# Antibody interface edits against a bacterial DsrE family protein

The target was a bacterial protein of the DsrE family. Its site comprised two helical stretches, Lys40 to Glu45 and Arg78 to Ser87, and nearby loops bearing Val15, Gly46, Arg90 and Asp110 to Pro112.

Target sequence: MCANAELPPFRLSRVPKILVHMTSGPESPTRAALGFLVAKAAVEEGHEVVLFLAGDSVQLLRDSVLDSLVGLGTGSLRESYDAVVASGARIYASGMSSKARGLGEEDLDDKPVELAMPNKLVQLALESDRVLTY

Starting antibody Fv: VH: EVQLVESGGGLIQPGGSLRLSCAASGFTLSSYIMSWVRQAPGKGLEWVSVIFLSGITYYADSVKGRFTISRDNSKNTLYLQMNSLRAEDTAVYYCARGFYAPLMGVWGQGTTVTVSS VL: DIQLTQSPSFLSASVGDRVTITCRASQGIGYALAWYQQKPGKAPKLLIYAAKRLLSGVPSRFSGSGSGTEFTLTISSLQPEDFATYYCLHVSNSITFGLGTKVEIK

Structure prediction before any mutation:
């Protein structure tokens, strides 16, 4: 007779997590727009999404860029950004990259973006199931 | 014209089963996040279930294990299978199309489910 | 789980009044909050997403503010068509409605 331990039935349900790491800004409009478009697609697929903007990609957080940037075949940056924001996805931006490019309160005040340092990016990468970089 | 039409509501006894349908027109249902939301008489809105483009589904704790959301893409129709119905499931059931990731921008007019002896 | 607490539950107002409705989240939700309007016998309508982004076609007298745990819907000058129930909604890995605020005539 095999001894059977009675264990409570418990299953952890794990939502796939994707980090979208962005480095392309308005100098590369298709790649920049693709970053937010892919994040939108991942949210629409039911995945947990977090974004980290570094380098030139922090420039995308200016309203003038958000409202005007369109990549070839991507649709508007604003459309994808609004969808990502509406989903509740966490958006981080490099504090160093933002300071270097003069992003201030007027750019960030009304945006759901948290400034962070490189160690946060490494932490997010280690916590994610996949990392995509644009 | 984008439209959602729910059907399949009615009067059912506790413990019974019922399947709600939501026929979509003017758009491809599988290209959008779809939800069921209910409202008990005189009460607020309660999210019931969502299906994502991938087919991943989520449920409110109050219905988990009893309700199943599904879709038939060939018929452009969303379903809610409701089993082991209880009196507290009495509500108007709305289907809704996602606007931006599961926010609901387009709603049907609802179908009424009454669970009573 | 995140809970949303709306206040007040009922609000009596006259046409032309400024109306303020509050929604409080049980923990920080950033800007992941939406506002819906529902008239009797009708399906809800989305007004505001991301706490303050007005949906196209919604009158400019509606505005949203707040972040974190405290959010406000404001109607700057109440119109006859604005008498309705207003719900806040949190959207992330879950979907949670507030219990609603009914705005009534006087």
């Amino acid at each position: 007779m095999c001894a059977n331990a009675e264990l409570p039935p418990f299953r952890l349900s794990r939502v796939p997590k994707i980090l979208v790491h962005m480095t392309s800004g308005p100098e590369s409009p298709t790649r920049a727009a693709l970053g937010f478009l892919v994040a939108k697609a991942a949210v629409e697929e039911g995945h947990e999404v977090v974004l980290f903007l570094a380098g030139d990609s922090v420039q995308l957080l200016r309203d003038s860029v958000l409202d005007s940037l369109v990549g070839l075949g991507t649709g508007s940056l604003r459309e994808s950004y609004d969808a990502v924001v509406a989903s509740g996805a966490r958006i981080y931006a490099s504090g160093m990259s933002s300071k270097a490019r003069g992003l201030g309160e007027e750019d960030l005040d009304d945006k759901p973006v948290e400034l962070a340092m490189p160690n946060k990016l490494v932490q997010l990468a280690l916590e994610s199931d996949r990392v995509l970089t644009y | 014209e984008v439209q959602l039409v729910e059907s399949g509501g009615g009067l059912i006894q506790p413990g019974g089963s019922l399947r709600l349908s939501c026929a979509a027109s003017g758009f491809t249902l599988s290209s959008y996040i779809m939800s069921w939301v209910r409202q008990a008489p005189g009460k607020g809105l309660e999210w019931v279930s969502v299906i994502f483009l991938s087919g991943i589904t989520y449920y409110a704790d109050s219905v988990k294990g009893r309700f199943t959301i599904s879709r038939d893409n060939s018929k452009n129709t969303l379903y809610l299978q409701m089993n082991s119905l209880r009196a507290e499931d009495t509500a108007v059931y709305y289907c809704a199309r996602g606007f931006y990731a599961p926010l609901m921008g387009v709603w049907g007019q609802g179908t009424t489910v009454t669970v009573s002896s | 789980d995140i809970q949303l607490t709306q206040s007040p539950s009922f609000l009596s107002a006259s046409v032309g009044d400024r109306v303020t409705i509050t929604c409080r989240a049980s923990q920080g939700i950033g800007y992941a909050l939406a506002w819906y309007q529902q008239k009797p016998g009708k399906a809800p309508k989305l007004l505001i997403y991301a706490a303050k982004r007005l949906l196209s076609g919604v009158p400019s007298r509606f505005s949203g503010s707040g972040s974190g745990t405290e959010f406000t819907l404001t109607i700057s000058s109440l119109q006859p068509e604005d008498f309705a129930t207003y719900y806040c909604l949190h959207v992330s890995n879950s979907i949670t409605f507030g219990l609603g605020t009914k705005v009534e005539i006087k």

The prefixes H: and L: mark heavy- and light-chain residues, and target residues have none. Numbering is sequential along each chain. All structures and effects on binding were computed from a model's assessment of the interface, not measured. Each mutant was made from, and compared with, the best design so far, called the parent.

## Aromatic residues across the interface

Per the model, leucine in place of H:Phe52 with histidine in place of L:Tyr49 probably impaired recognition of the target severely. In the parent, H:Phe52 of CDR-H2 lay against Glu45 and Gly46, while the framework residue L:Tyr49 grazed Asp82 and Ala86. The mutant could not be placed reliably, and this pairing did not separate the two edits.

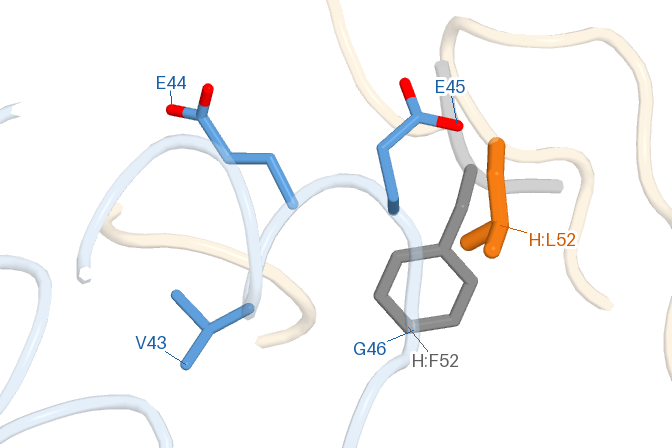
Leucine in place of H:Phe52, with the old side chain gray, the new one orange and target residues Val43 to Gly46 blue. These views use one predicted model apiece and draw its polar contacts as dashes; the text counts only contacts that most of the models share.

Checked in silico, lysine in place of both H:Tyr100 and L:Tyr49, with tyrosine in place of L:Ala32, looked like a major downgrade. H:Tyr100 of CDR-H3 had covered Asp82, Ala83 and Ala86, and L:Ala32 of CDR-L1 had just reached Gly88. No dependable pose emerged. Despite the nearby acid, flexible lysines may have suited this alanine-rich helix less well than rings, or the new tyrosine may have lacked room.

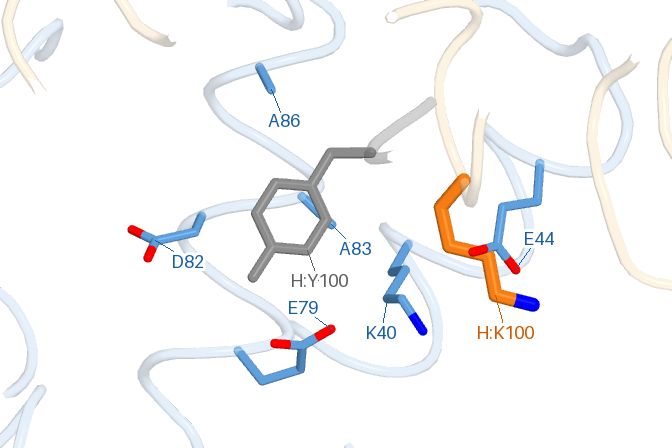
Lysine in place of H:Tyr100, laid onto the parent's pose near Asp82, Ala83 and Ala86.

Predicted binding with methionine in place of H:Tyr58 and leucine in place of L:Arg53 roughly held. The methionine, in CDR-H2, gave up the tyrosine's contact with Val15. In CDR-L2, leucine only brushed Val85 and Asp110, removing both a salt bridge to Asp82 and a like-charge approach to Arg78. The pose shifted, parting H:Ile33 from Glu44 but adding light-chain contacts with Lys111 and Val113. Gains and losses may have cancelled, and the parent was kept.

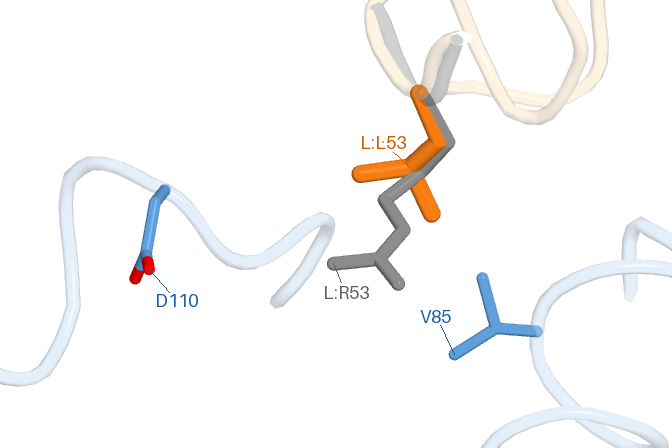
Leucine in place of L:Arg53 near Val85 and Asp110, with the parent laid onto the new pose.

Lysine in place of L:Tyr31 left modelled binding about unchanged. This CDR-L1 position kept its hydrogen bond to the Asp109 backbone, while its packing moved from Lys111 and Pro112 to Asp110. A long polar side chain apparently served this loop as well as a ring did, but the edit was not carried forward.

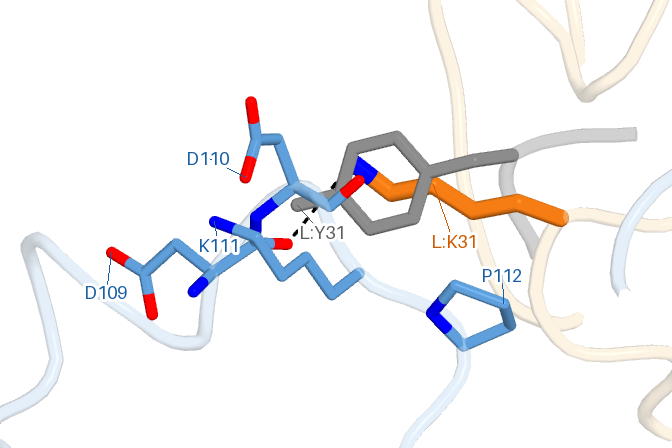
Lysine in place of L:Tyr31 beside the target's Asp109 to Pro112.

According to the model, phenylalanine in place of H:Tyr100, glutamate in place of H:Gly105 and aspartate in place of L:Asn93 probably harmed recognition greatly. The first edit removed the hydroxyl from the ring over Asp82 and Ala83. H:Gly105 of CDR-H3 had made no lasting contact, and L:Asn93 of CDR-L3 had skimmed Glu48. Added negative charge may have been repelled by this acid-rich site, although without a credible pose or separate edits the cause remained open.

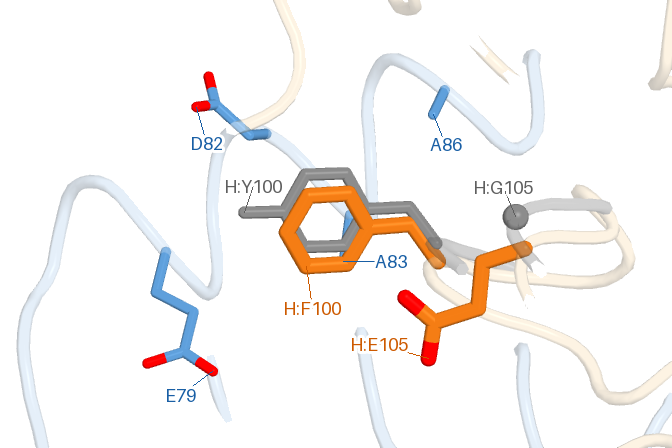
Phenylalanine in place of H:Tyr100 and glutamate in place of H:Gly105, with Glu79, Asp82, Ala83 and Ala86.

## The heavy chain around Glu44 to Gly46

In silico, alanine in place of H:Ile33 looked like a wash. The CDR-H1 isoleucine had rested on Glu44, whereas alanine made no persistent contact. The pose shifted, and H:Tyr58 gained a hydrogen bond to the Gly46 backbone. Either the isoleucine contributed little or the new bond offset its loss. The parent stayed.

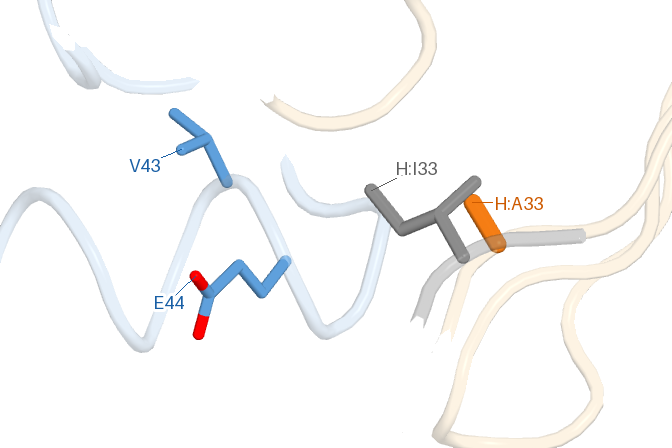
Alanine in place of H:Ile33 beside Val43 and Glu44.

Computed binding with leucine in place of H:Phe52, now as the only edit, worsened sharply. The parent's packing on Glu45 and Gly46 gave way to an uncertain placement, so this edit alone could have accounted for the first mutant's result. Glycine leaves the backbone accessible, and a flat ring probably covered that surface better than a branched side chain.

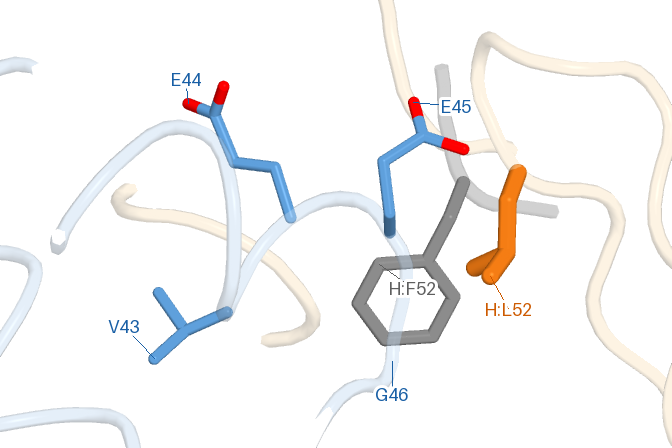
Leucine in place of H:Phe52 near Val43, Glu44, Glu45 and Gly46.

Lysine in place of H:Ile33 was predicted to weaken binding greatly. Although the isoleucine had touched Glu44, offering that acid an opposite charge yielded no trustworthy pose. Since alanine had been tolerated, the likely difficulty was accommodating a long, charged side chain that is costly to remove from water.

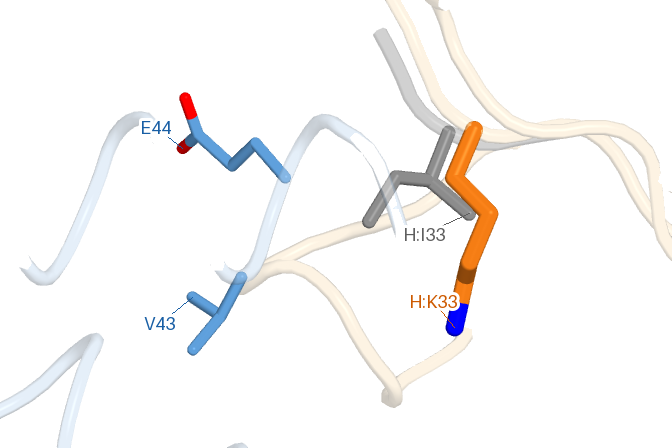
Lysine in place of H:Ile33 beside Val43 and Glu44.

Per the model, histidine in place of H:Leu53, asparagine in place of H:Ile56 and arginine in place of L:Lys52 probably impaired recognition severely. In CDR-H2, H:Leu53 had leaned on Glu44 and shared a backbone-to-backbone hydrogen bond with it, while H:Ile56 had grazed Glu45 and His47. L:Lys52 of CDR-L2 had formed a salt bridge with Asp110. The mutant had no reliable pose. Making CDR-H2 more polar may have hurt, but the arginine could not be excluded.

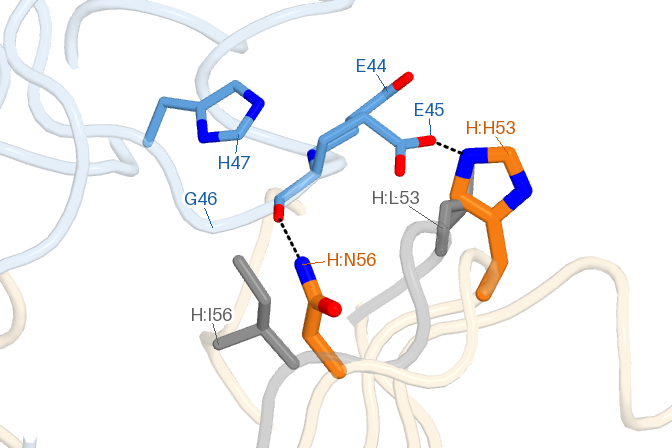
Histidine in place of H:Leu53 and asparagine in place of H:Ile56, alongside Glu44 to His47.

## The light chain around Ala86 and Asp110

Checked computationally, glutamine in place of L:Tyr31 with serine in place of L:Val91 looked like a major upgrade. Glutamine kept the packing on Pro112 and hydrogen-bonded to the backbone of Asp110 instead of Asp109. In CDR-L3, valine had only skimmed Ala86 to Gly88, whereas serine bonded to the Ala86 backbone. The pose shifted, and L:Ala50 replaced H:Tyr100 against Ala86. A small hydroxyl plausibly suited the helix end, where carbonyls often lack partners, though neither edit was isolated. This mutant became the parent.

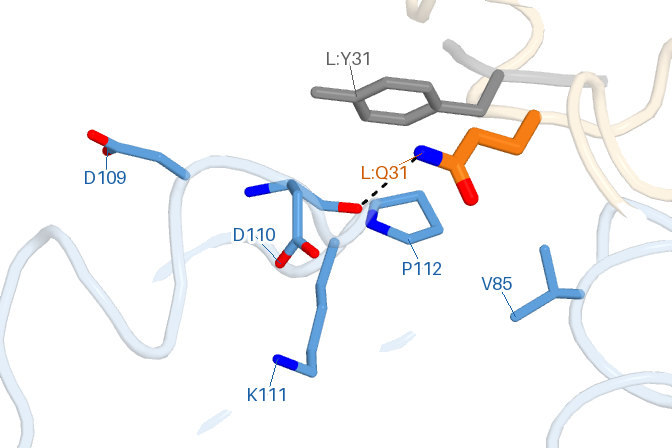
Glutamine in place of L:Tyr31, with Val85 and Asp109 to Pro112.

## Heavy-chain neighbours of Glu44

Predicted binding with threonine in place of H:Ile33 improved, and the edit was carried forward. Threonine touched Glu44 more lightly than isoleucine had. In CDR-H3, H:Ala101 left Ser87 and settled against Glu44, while H:Tyr100 regained Ala86. With alanine neutral and lysine harmful in the earlier parent, the position seemed to prefer a compact, uncharged, polar side chain beside the acid.

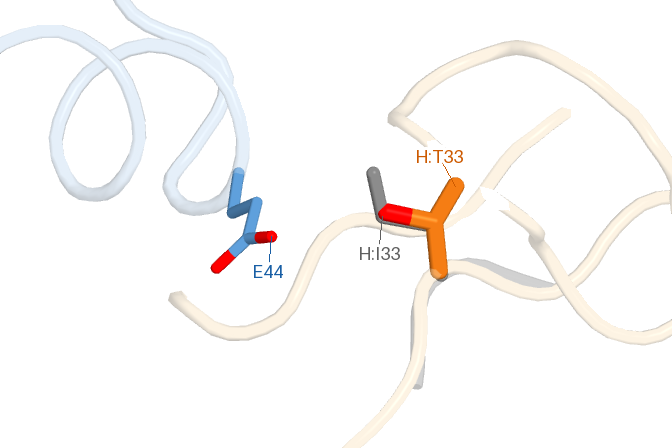
Threonine in place of H:Ile33 next to Glu44.

Histidine in place of H:Leu53, on its own, weakened modelled binding and was dropped. Leucine's packing and backbone hydrogen bond with Glu44 were reduced to glancing contact with Glu44 and Glu45. H:Phe52 also lost Glu44, and H:Tyr100 lost Glu79. The leucine side chain probably helped seat the loop so that its backbone could pair with the target's.

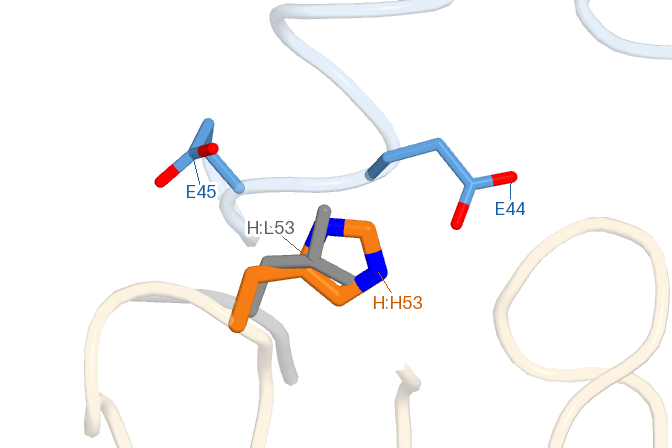
Histidine in place of H:Leu53 next to Glu44 and Glu45.

## The light-chain surface and the heavy-chain rings

By the model's estimate, isoleucine in place of L:Gln31, histidine in place of L:Tyr49 and phenylalanine in place of L:Ile95 probably damaged recognition heavily. Glutamine had bonded to the Asp110 backbone, L:Tyr49 had brushed Asp82, and L:Ile95 of CDR-L3 had lacked a stable contact. No convincing pose remained. Isoleucine's side chain cannot hydrogen-bond, which offered one explanation. Every mutant that altered L:Tyr49 also fared badly, but always with other edits present.

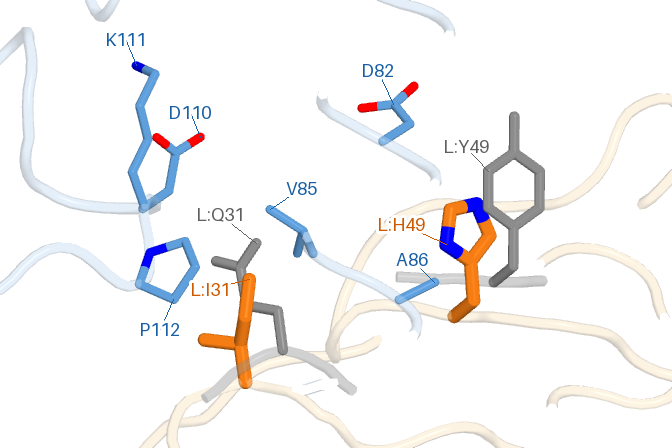
Isoleucine in place of L:Gln31 and histidine in place of L:Tyr49, near Asp82, Ala86, Asp110 and Pro112.

In silico, tyrosine in place of H:Phe52, leucine in place of L:Gly30 and glycine in place of L:Ser92 looked like an upgrade. Tyrosine preserved the ring's contacts with Glu44 to Gly46. In CDR-L1, leucine lay against Arg90 and Pro112, where glycine had scarcely reached the proline, while L:Gly92 of CDR-L3 stayed peripheral. L:Ala50 gained Val85, and H:Tyr100 lost Glu79 and Ala86. The leucine's added nonpolar surface was a plausible contributor, but the edits were not separated. All three entered the parent.

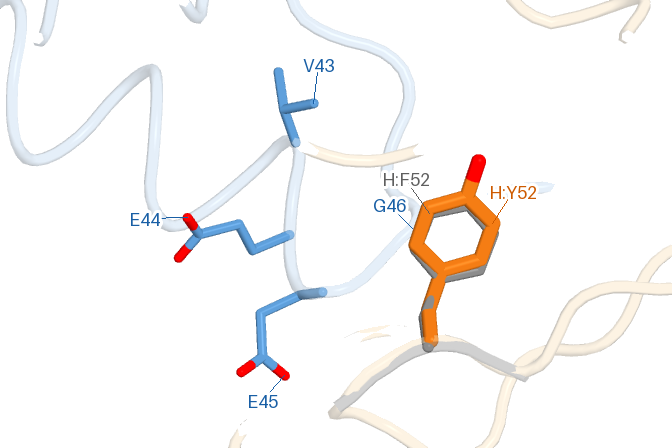
Tyrosine in place of H:Phe52 alongside Val43 to Gly46.

Computed binding with histidine in place of H:Tyr100 and serine in place of L:Ala50 worsened greatly. Tyrosine had spanned Lys40, Asp82 and Ala83, whereas the smaller histidine kept only Ala83. In CDR-L2, serine exchanged alanine's packing on Val85 and Ala86 for hydrogen bonds to the Asp82 and Ala86 backbone, and L:Lys52 lost its bond to the Asp110 backbone. The new bonds apparently did not repay the lost contacts, though either edit could have dominated.

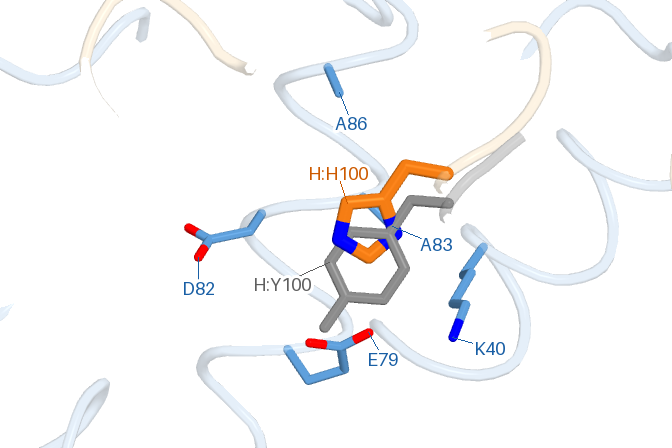
Histidine in place of H:Tyr100, with Lys40, Glu79, Asp82, Ala83 and Ala86.

Phenylalanine in place of H:Tyr52, asparagine in place of H:Tyr58 and valine in place of L:Ser91 weakened predicted binding. Phenylalanine kept Glu45 and Gly46 but not Glu44. Asparagine lost both the Val15 packing and the Gly46 backbone bond, and valine rested on Ser87 instead of bonding to Ala86. H:Tyr100 regained Ala86, but L:Ala50 lost Val85 and L:Lys52 lost its Asp110 backbone bond. The result was consistent with these hydrogen bonds mattering collectively, and the parent was retained.

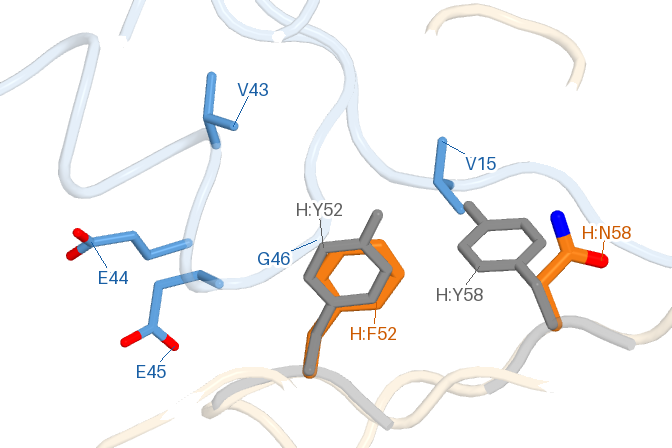
Phenylalanine in place of H:Tyr52 and asparagine in place of H:Tyr58, with Val15 and Val43 to Gly46.

## The whole interface

The best design carried H:Thr33, H:Tyr52, L:Leu30, L:Gln31, L:Ser91 and L:Gly92. It was predicted to bind far better than the starting antibody, with a confidently modelled interface.

Final sequence: VH: EVQLVESGGGLIQPGGSLRLSCAASGFTLSSYTMSWVRQAPGKGLEWVSVIYLSGITYYADSVKGRFTISRDNSKNTLYLQMNSLRAEDTAVYYCARGFYAPLMGVWGQGTTVTVSS VL: DIQLTQSPSFLSASVGDRVTITCRASQGILQALAWYQQKPGKAPKLLIYAAKRLLSGVPSRFSGSGSGTEFTLTISSLQPEDFATYYCLHSGNSITFGLGTKVEIK

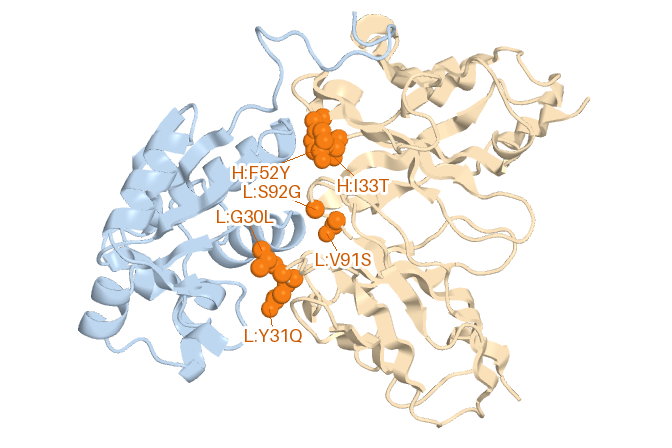
The final complex, with the target pale blue, the binder pale orange and side chains that differ from the start as orange spheres.

Around Glu44 to Gly46, the predictions favored an aromatic ring at H:52, leucine at H:53 and a compact, uncharged residue, best threonine, at H:33. H:Ser54 and H:Tyr58 added hydrogen bonds to the target backbone. Along the Asp82 helix, the favored combination was tyrosine at H:100, alanine at L:50 and a small hydrogen-bond donor at L:91. L:Arg53 paired with Asp82 but appeared replaceable. At the Arg90 and Asp110 to Pro112 loops, the best design offered nonpolar bulk at L:30, a polar side chain at L:31 and lysine at L:52.

The predictions most directly disfavored leucine at H:52, lysine at H:33 and histidine at H:53. Evidence from combined edits also argued against replacing H:Tyr100 or L:Tyr49 and against adding acids. Although the site was rich in acids, no mutant with an added lysine improved on its parent. Overall, the predictions favored close packing together with hydrogen bonds to exposed backbone at the target's helix ends and loops.